# Side-chain edits to a minibinder against a sulfurtransferase-like protein

The target is a thiosulfate:glutathione sulfurtransferase-like protein from Neopterygii, possibly a single domain of it: MASTVPLDISYADLKALLEKNQGVFLVDVRSKEEVDRGRIPGSINIPLDTVEAALKMDPADFTHKYGISKPPLDAPHLVFHCQMGRRGAVARDKARQLGYVSAQNYPGAYSEWAAKTKK

The starting binder is a 70-residue minibinder: QSEYDMSPEQERRVHRNLTNMIRYYRRMAREATSPAARRRYRRNLRYLIELMREFLRYRRAKAARERAQQ

Predicted structure:
């Protein structure tokens, strides 16, 4: 049967995962320039056009290049996001095609995160 | 190449990430209620422990190179 893991994750659920250190792999697929202007704490930057190559990389090489462990294929919390939601959905779909069966998109993306965490 | 290895800040980030993931998967394996879920968590845990071992070997090798350059 098809996976029951939703395609999208909400702000509240993502925030809870990050705050409670619940094993989340958070990937920001924006350009380096966009990330330099602001990022979600705990995210790593893998620009969209390099995501497929990154996910095919040997795990040690991935860790050296990106500064975190490479997600296992069945990682329960692999989340992609971008600025407004579209690029993150593309990255999620590529990841699922590569066997990351629980990959999700955060559709609110950086724009929502920044608005909600400025207080 | 080797002279542009991970910075100390990047090393701390990698170590923290691997530590957190190992802790999470160890807990999930302990709490799993089905044998299939437990096997998956234990496989993921072994994978992460091996990555930590590789990272620690890398860090030791880097430190040894830096001492040899003194």
């Amino acid at each position: 049967m098809a996976s029951t893991v939703p395609l999208d994750i909400s702000y509240a659920d993502l925030k809870a995962l990050l705050e409670k250190n619940q094993g989340v792999f958070l990937v920001d697929v924006r350009s380096k320039e966009e990330v330099d202007r602001g990022r979600i704490p705990g995210s790593i930057n893998i620009p969209l056009d390099t995501v497929e190559a990154a996910l095919k990389m040997d795990p040690a090489d991935f860790t050296h290049k990106y500064g975190i462990s490479k997600p296992p294929l069945d990682a329960p919390h692999l989340v992609f996001h971008c600025q407004m939601g579209r690029r993150g959905a593309v990255a999620r779909d590529k990841a699922r095609q590569l066997g990351y069966v629980s990959a999700q998109n955060y559709p609110g993306a950086y724009s929502e995160w920044a608005a909600k965490t400025k207080k | 190449q080797s002279e542009y290895d991970m910075s100390p800040e990047q090393e701390r980030r990698v170590h923290r990430n691997l530590t957190n993931m190992i802790r999470y998967y160890r807990r999930m394996a302990r709490e799993a209620t089905s044998p299939a879920a437990r096997r998956r968590y234990r496989r993921n845990l072994r994978y992460l422990i091996e990555l930590m071992r590789e990272f620690l070997r890398y860090r030791r090798a880097k430190a040894a190179r830096e001492r040899a350059q003194q």

The site consists mostly of target loops, including N21 to V24 and much of G67 to P76. Beside them lie the target's strand residue F25 and a helix bearing P59, A60, T63 and H64. The binder meets this surface with two helices. All structures and binding outcomes here come from prediction, and none from measurement. Each round makes one edit to the current lead, which is initially the starting binder.

Round 1. L51Y replaces a leucine on binder helix 2 that rests against target P59 and S69. Carrying L51Y, the binder is predicted to be weaker than the current lead, and the edit is dropped. The variant cannot be placed reliably on the target, so its contacts are unknown. Tyrosine may be too long for the space that leucine occupies.

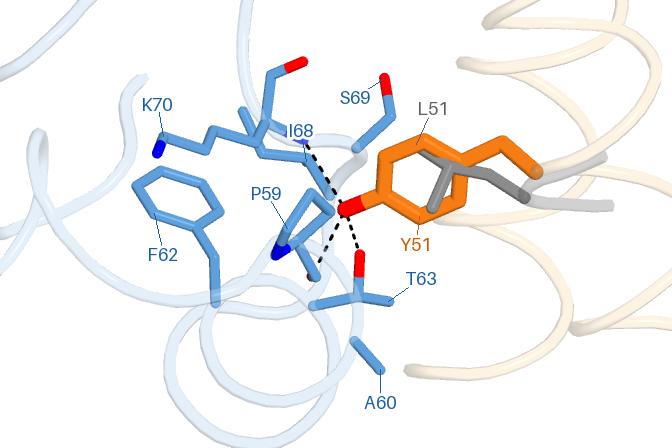
L51Y, with the old side chain in gray, the new one in orange, and target residues including P59, A60 and S69 in blue. Dashes in these pictures mark polar contacts in a single prediction; the text goes by what most predictions agree on, which may be fewer bonds.

Round 2. Y24D changes a helix 1 tyrosine that lies against target Q22 and P76 and hydrogen-bonds to target H77. With Y24D in place, the binder is predicted to underperform the current lead by a wide margin, so Y24 stays. No dependable binding arrangement emerges. A short, charged aspartate probably cannot cover the surface that the ring covers, and it is costly to shield from water.

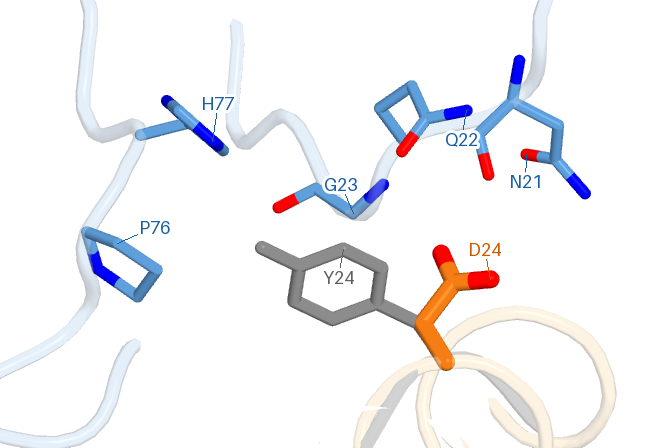
Y24D laid onto the earlier design's pose, with target Q22, P76 and H77.

Round 3. R13Y replaces a helix 1 arginine that hydrogen-bonds to the backbone of target S43 and sits close to another positive charge, target R39. For variant R13Y, modelled affinity falls sharply relative to the current lead, and the edit is discarded. The position of the bound variant is uncertain. Any relief of charge repulsion seems to be outweighed, perhaps by loss of the backbone bond or by the poor fit of a rigid ring.

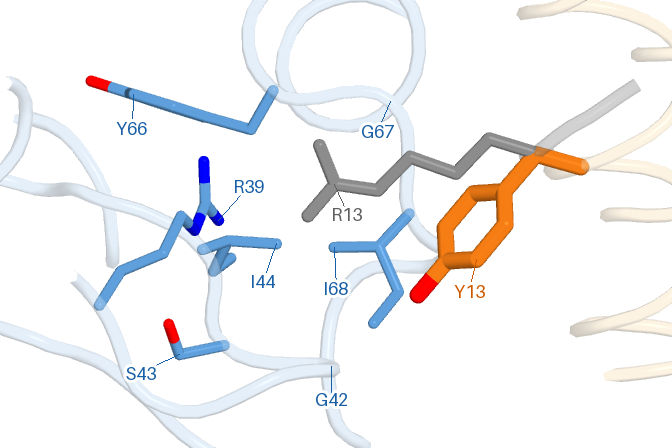
R13Y, with target R39, S43, I44 and Y66.

Round 4. N17L alters a helix 1 asparagine that contacts target I68 and hydrogen-bonds to both the backbone and the side chain of target S69. Predicted affinity following N17L turns out much lower, and N17 is retained. The prediction does not settle on a complex. Leucine is close to asparagine in size, but its side chain forms no hydrogen bonds, which suggests that the polar pairing with target S69 matters here.

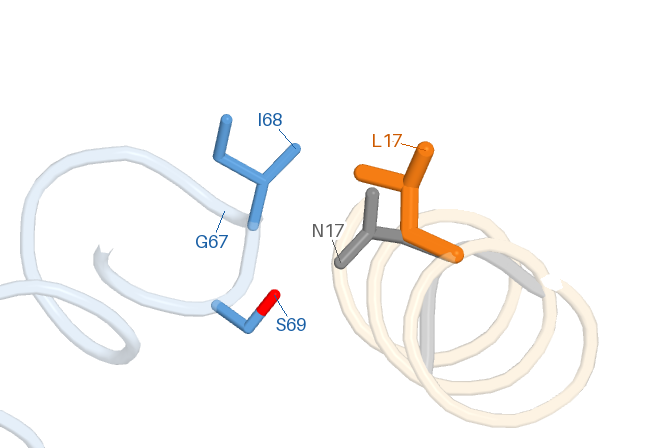
N17L superimposed on the earlier design's pose, with target G67, I68 and S69.

Round 5. V14N exchanges a helix 1 valine that sits against target T63 and G67. In the V14N variant, the modelled interaction with the target is weakened, and the current lead stands. No new contacts can be assigned with confidence. Glycine leaves the target backbone open to close approach, and a compact nonpolar group probably suits that spot better than an amide that needs hydrogen-bond partners.

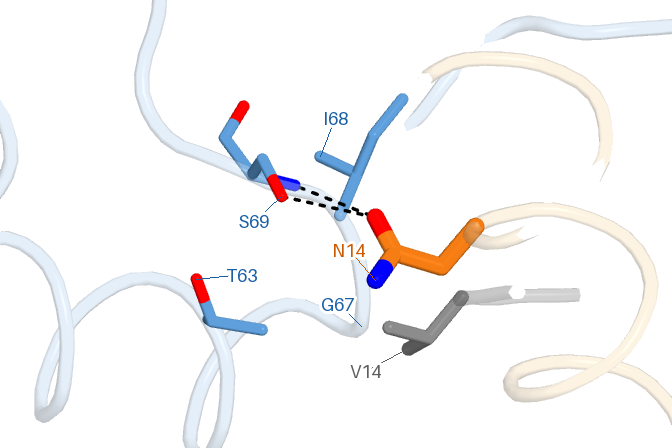
V14N, with target T63, G67, I68 and S69.

Round 6. R43K swaps a helix 2 arginine that forms a salt bridge with target D74. Carrying R43K, the binder is predicted to be stronger than the current lead, and the edit is carried forward. Lysine keeps the salt bridge. Elsewhere, binder M21 loses its contact with target V24, and binder Y24 loses its hydrogen bond to target H77. These changes do not explain the gain.

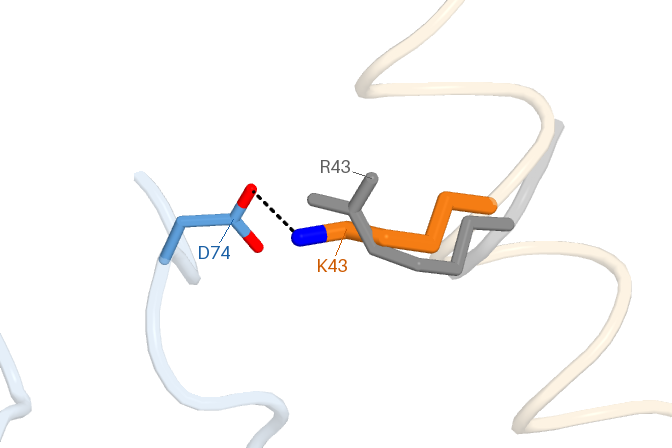
R43K, with target D74.

Round 7. R13K edits the helix 1 arginine that, in the current lead, only grazes target S43, I44, Y66, G67 and I68. With R13K in place, the binder roughly matches the current lead in predicted affinity, and R13 stays. Lysine brushes target Y66, G67 and I68. Taken with round 3, this suggests that the position accepts a flexible, positively charged side chain more readily than an aromatic one.

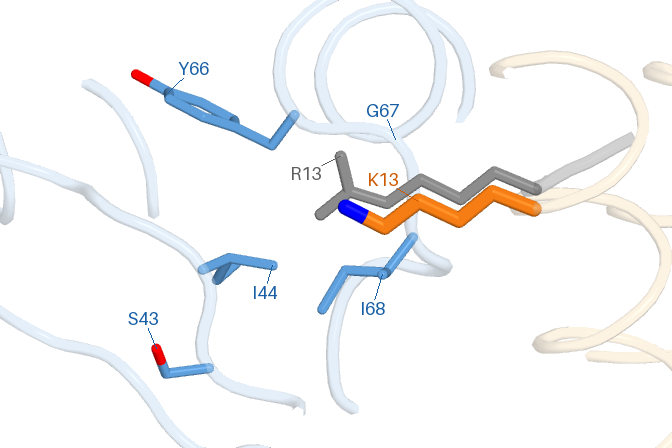
R13K, with target S43, I44, Y66, G67 and I68.

Round 8. N44Y replaces a helix 2 asparagine that leans on target P72 and hydrogen-bonds to target D74. For variant N44Y, computed affinity decreases relative to the current lead, and the edit is dropped. Tyrosine still contacts target P72 and now hydrogen-bonds to target S69 and the K70 backbone, but not to D74. Binder N20 gains packing against target N21, and binder R40 a salt bridge with target D74. However, binder Y47 loses its own bond to the target K70 backbone and its contact with target P72, while binder L18 leaves target S69. The larger ring appears to make its contacts at the expense of its neighbors.

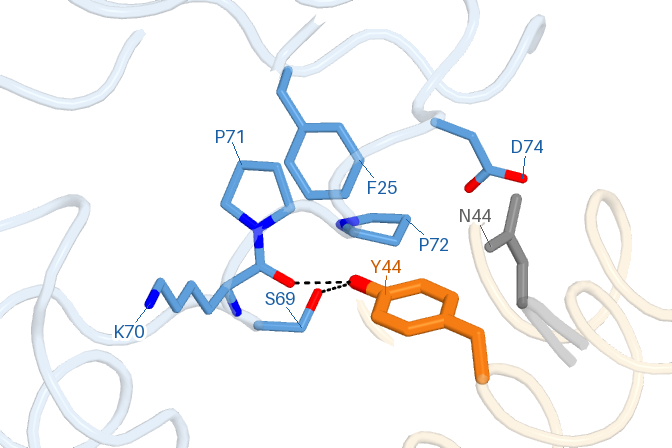
N44Y, with target S69, K70, P72 and D74.

Round 9. Y24F removes the hydroxyl from the helix 1 ring that now lies along target N21, Q22 and G23. Predicted affinity following Y24F turns out higher, and the current lead becomes R43K/Y24F. Phenylalanine keeps those contacts and also reaches target P76. Binder L51 gains target A60, while binder Y47 loses target P72. The hydrogen bond to target H77 is already absent after round 6, so the hydroxyl may have little to offer, and a plain ring may settle better between the loops.

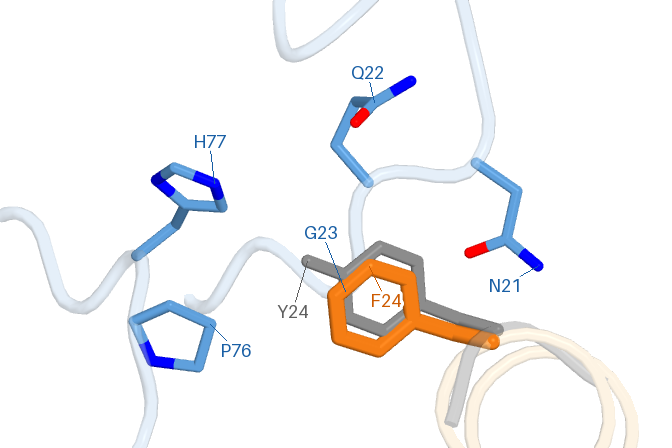
Y24F, with target N21, Q22, G23, P76 and H77.

Round 10. N44L puts leucine in place of the helix 2 asparagine that touches target P72 and hydrogen-bonds to target D74. In the N44L variant, the modelled interaction is greatly weakened, and N44 stays. The variant has no reliable docking geometry. A likely cause is that leucine offers the target carboxylate a nonpolar surface where asparagine offers a hydrogen-bond donor.

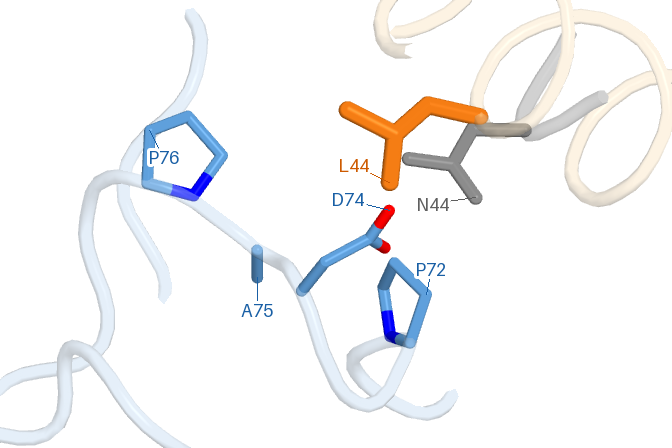
N44L, with target P72, D74, A75 and P76.

Round 11. F24V changes the helix 1 phenylalanine that spans target N21, Q22, G23 and P76. Carrying F24V, the binder is expected to be weaker than the current lead, so F24 is kept. Valine contacts target N21 and Q22 but misses G23 and P76. Binder Y41 picks up target P76, and binder Y47 picks up target K70 and P72. Binder N20 loses its backbone hydrogen bond with target N21, and binder L51 and Y58 lose target A60 and H64, respectively. Valine is probably too short to bridge the two loops, so nonpolar character alone seems insufficient.

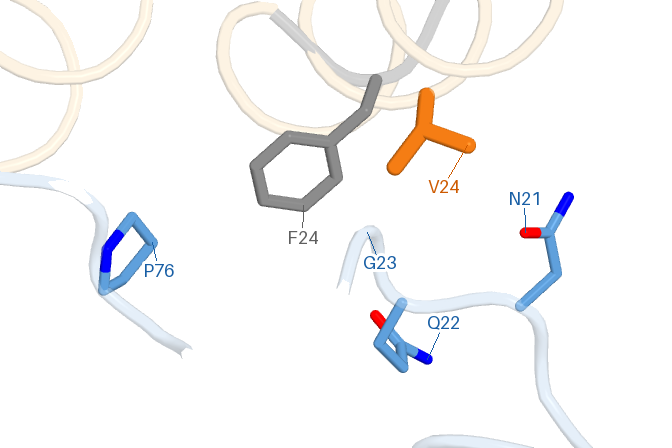
F24V, with target N21, Q22, G23 and P76.

Round 12. V14N, now on the R43K/Y24F background, replaces the helix 1 valine seated on target T63 and G67. With V14N in place, the binder is predicted to fall far short of the current lead, and the edit is discarded. Its placement on the target is unresolved. The direction agrees with round 5 and supports a preference for valine's nonpolar surface over a polar group of similar size.

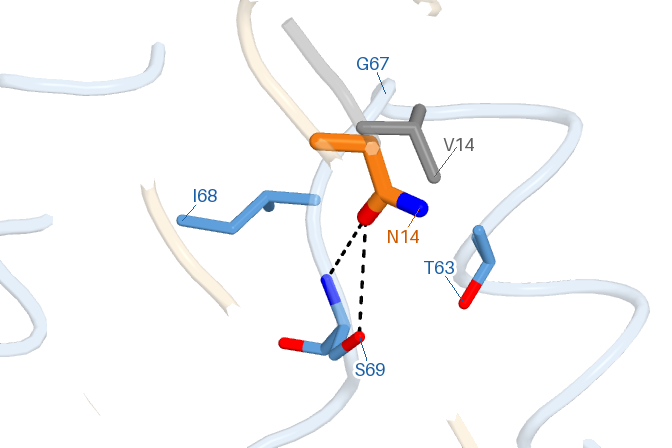
V14N, shown beside target T63, G67, I68 and S69.

Round 13. M21V exchanges a helix 1 methionine that lies on target G23 and F25. For variant M21V, modelled affinity decreases relative to the current lead, and M21 stays. Valine retains target F25 but not G23. Binder Y47 gains target P72, and binder L51 loses target A60. The longer, flexible methionine probably fills this space more completely than a short, branched side chain can.

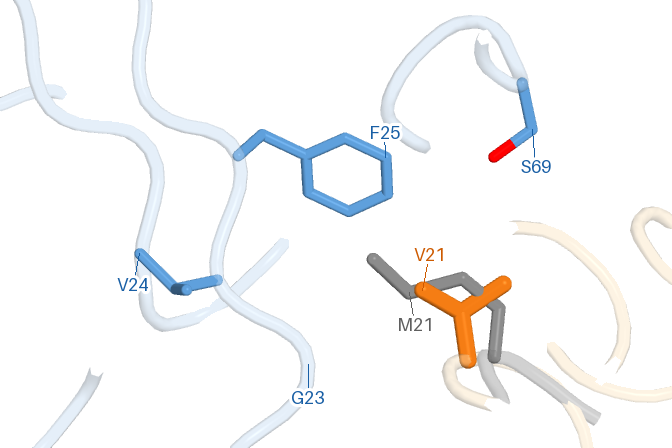
M21V, with target G23, V24, F25 and S69.

Round 14. Y25E alters a helix 1 tyrosine in light contact with target P72, A75 and P76. Computed affinity following Y25E turns out far lower, and the edit is dropped. No trustworthy complex is obtained, and the slight original contacts do not account for so large a loss. Glutamate may bring an unfavorable charge near a largely nonpolar target loop that also carries D74, or the tyrosine may help support the binder's own fold.

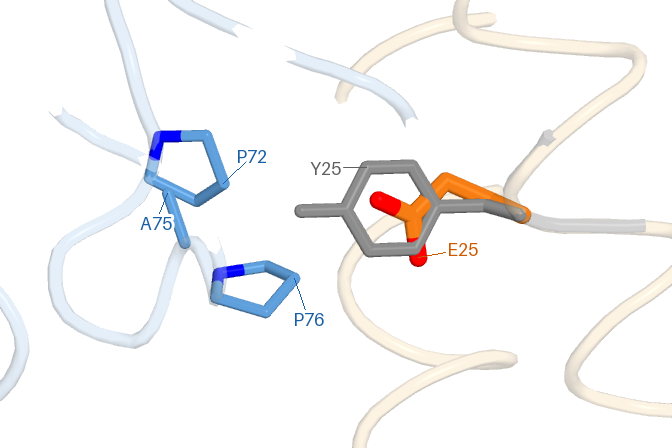
Y25E laid onto the earlier design's pose, with target P72, A75 and P76.

Round 15. L48F replaces a helix 2 leucine that only just reaches target S69. In the L48F variant, the predicted interaction is strengthened, and the edit joins R43K/Y24F in the current lead. Phenylalanine fits against target F25, S69 and P72. Binder Y47 regains target P72, while binder L51 gives up target A60 and S69. The ring likely fills space that leucine leaves open, and both phenylalanine and proline are good packing partners for an aromatic group.

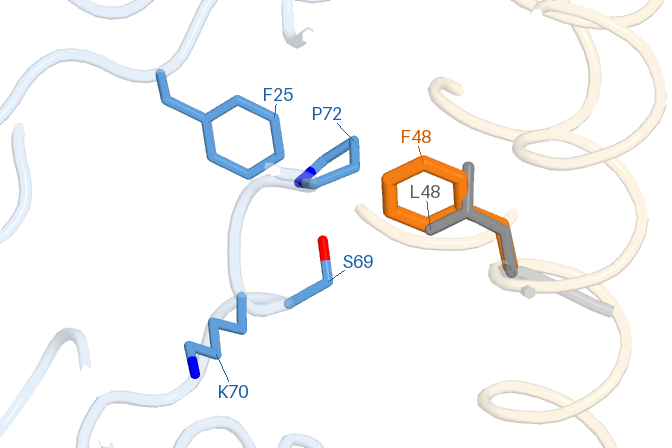
L48F, with target F25, S69, K70 and P72.

Round 16. N44L, now with binder F48 one helical turn away, replaces the asparagine that contacts target P72 and hydrogen-bonds to target D74. Carrying N44L, the binder is predicted to be weaker than the current lead, and N44 is retained. Leucine touches both target residues but lacks the hydrogen bond. Binder R40 gains a bond to the target D74 backbone, and binder F24 loses target P76. Together with rounds 8 and 10, this points to a preference for a small donor facing target D74.

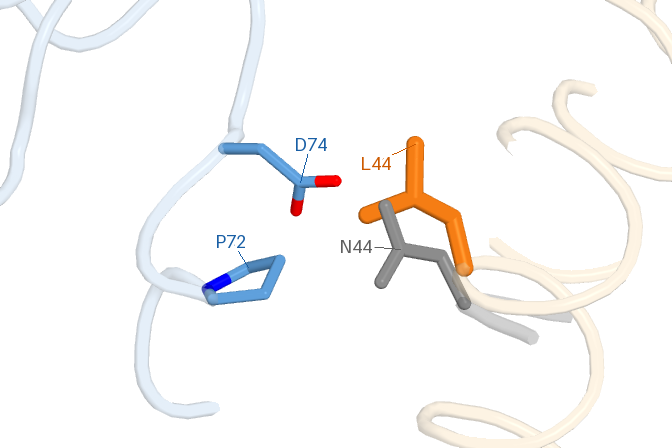
N44L, with target P72 and D74.

Round 17. N17F changes the helix 1 asparagine that rests on target I68 and hydrogen-bonds to the backbone and side chain of target S69. With N17F in place, the binder is predicted to underperform the current lead severely, and the edit is discarded. The bound arrangement cannot be defined. Like leucine in round 4, phenylalanine cannot supply the hydrogen bonds, and its bulk may also crowd the target loop.

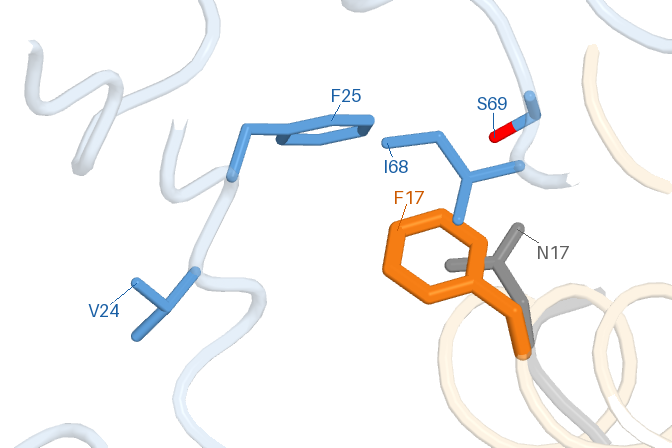
N17F, with target V24, F25, I68 and S69.

The best design overall is R43K/Y24F/L48F, which is predicted to bind far better than the starting binder. Its sequence is: QSEYDMSPEQERRVHRNLTNMIRFYRRMAREATSPAARRRYRKNLRYFIELMREFLRYRRAKAARERAQQ

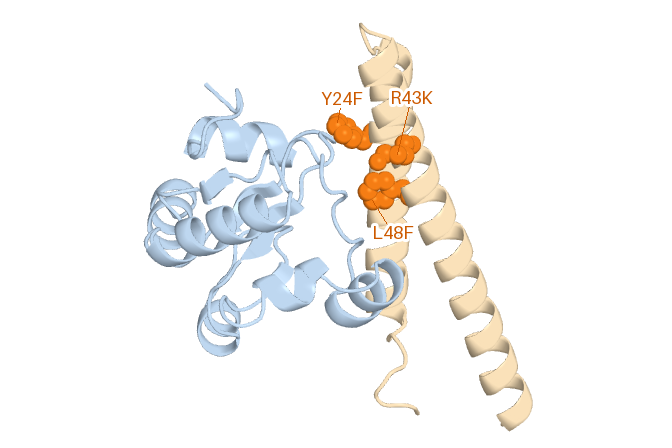
The final complex, with the target in pale blue, the binder in pale orange, and the side chains changed by R43K/Y24F/L48F as orange spheres.

Against this target, the predictions favor small polar anchors surrounded by well-fitted nonpolar packing. The anchors are binder N17, paired with target S69, and binder N44, paired with target D74. The favored packing uses phenylalanine at binder position 24 to bridge the target's N21 to G23 loop and P76, and phenylalanine at position 48 to meet target F25 and P72. It also uses a compact valine at binder position 14, a long methionine at 21 and leucine at 51. Binder Y47 contacts target P59, P72 and the K70 backbone, although no edit tests it directly.

At binder position 13, arginine and lysine are predicted to serve about equally. Lysine is favored at position 43 for reasons that remain unclear, and its salt bridge is not among the final contacts. The predictions argue against nonpolar or bulky replacements for either asparagine anchor, acidic residues in place of the rings at binder positions 24 and 25, shorter side chains at 21 and 24, a polar amide at 14, and tyrosine at 13 or 51.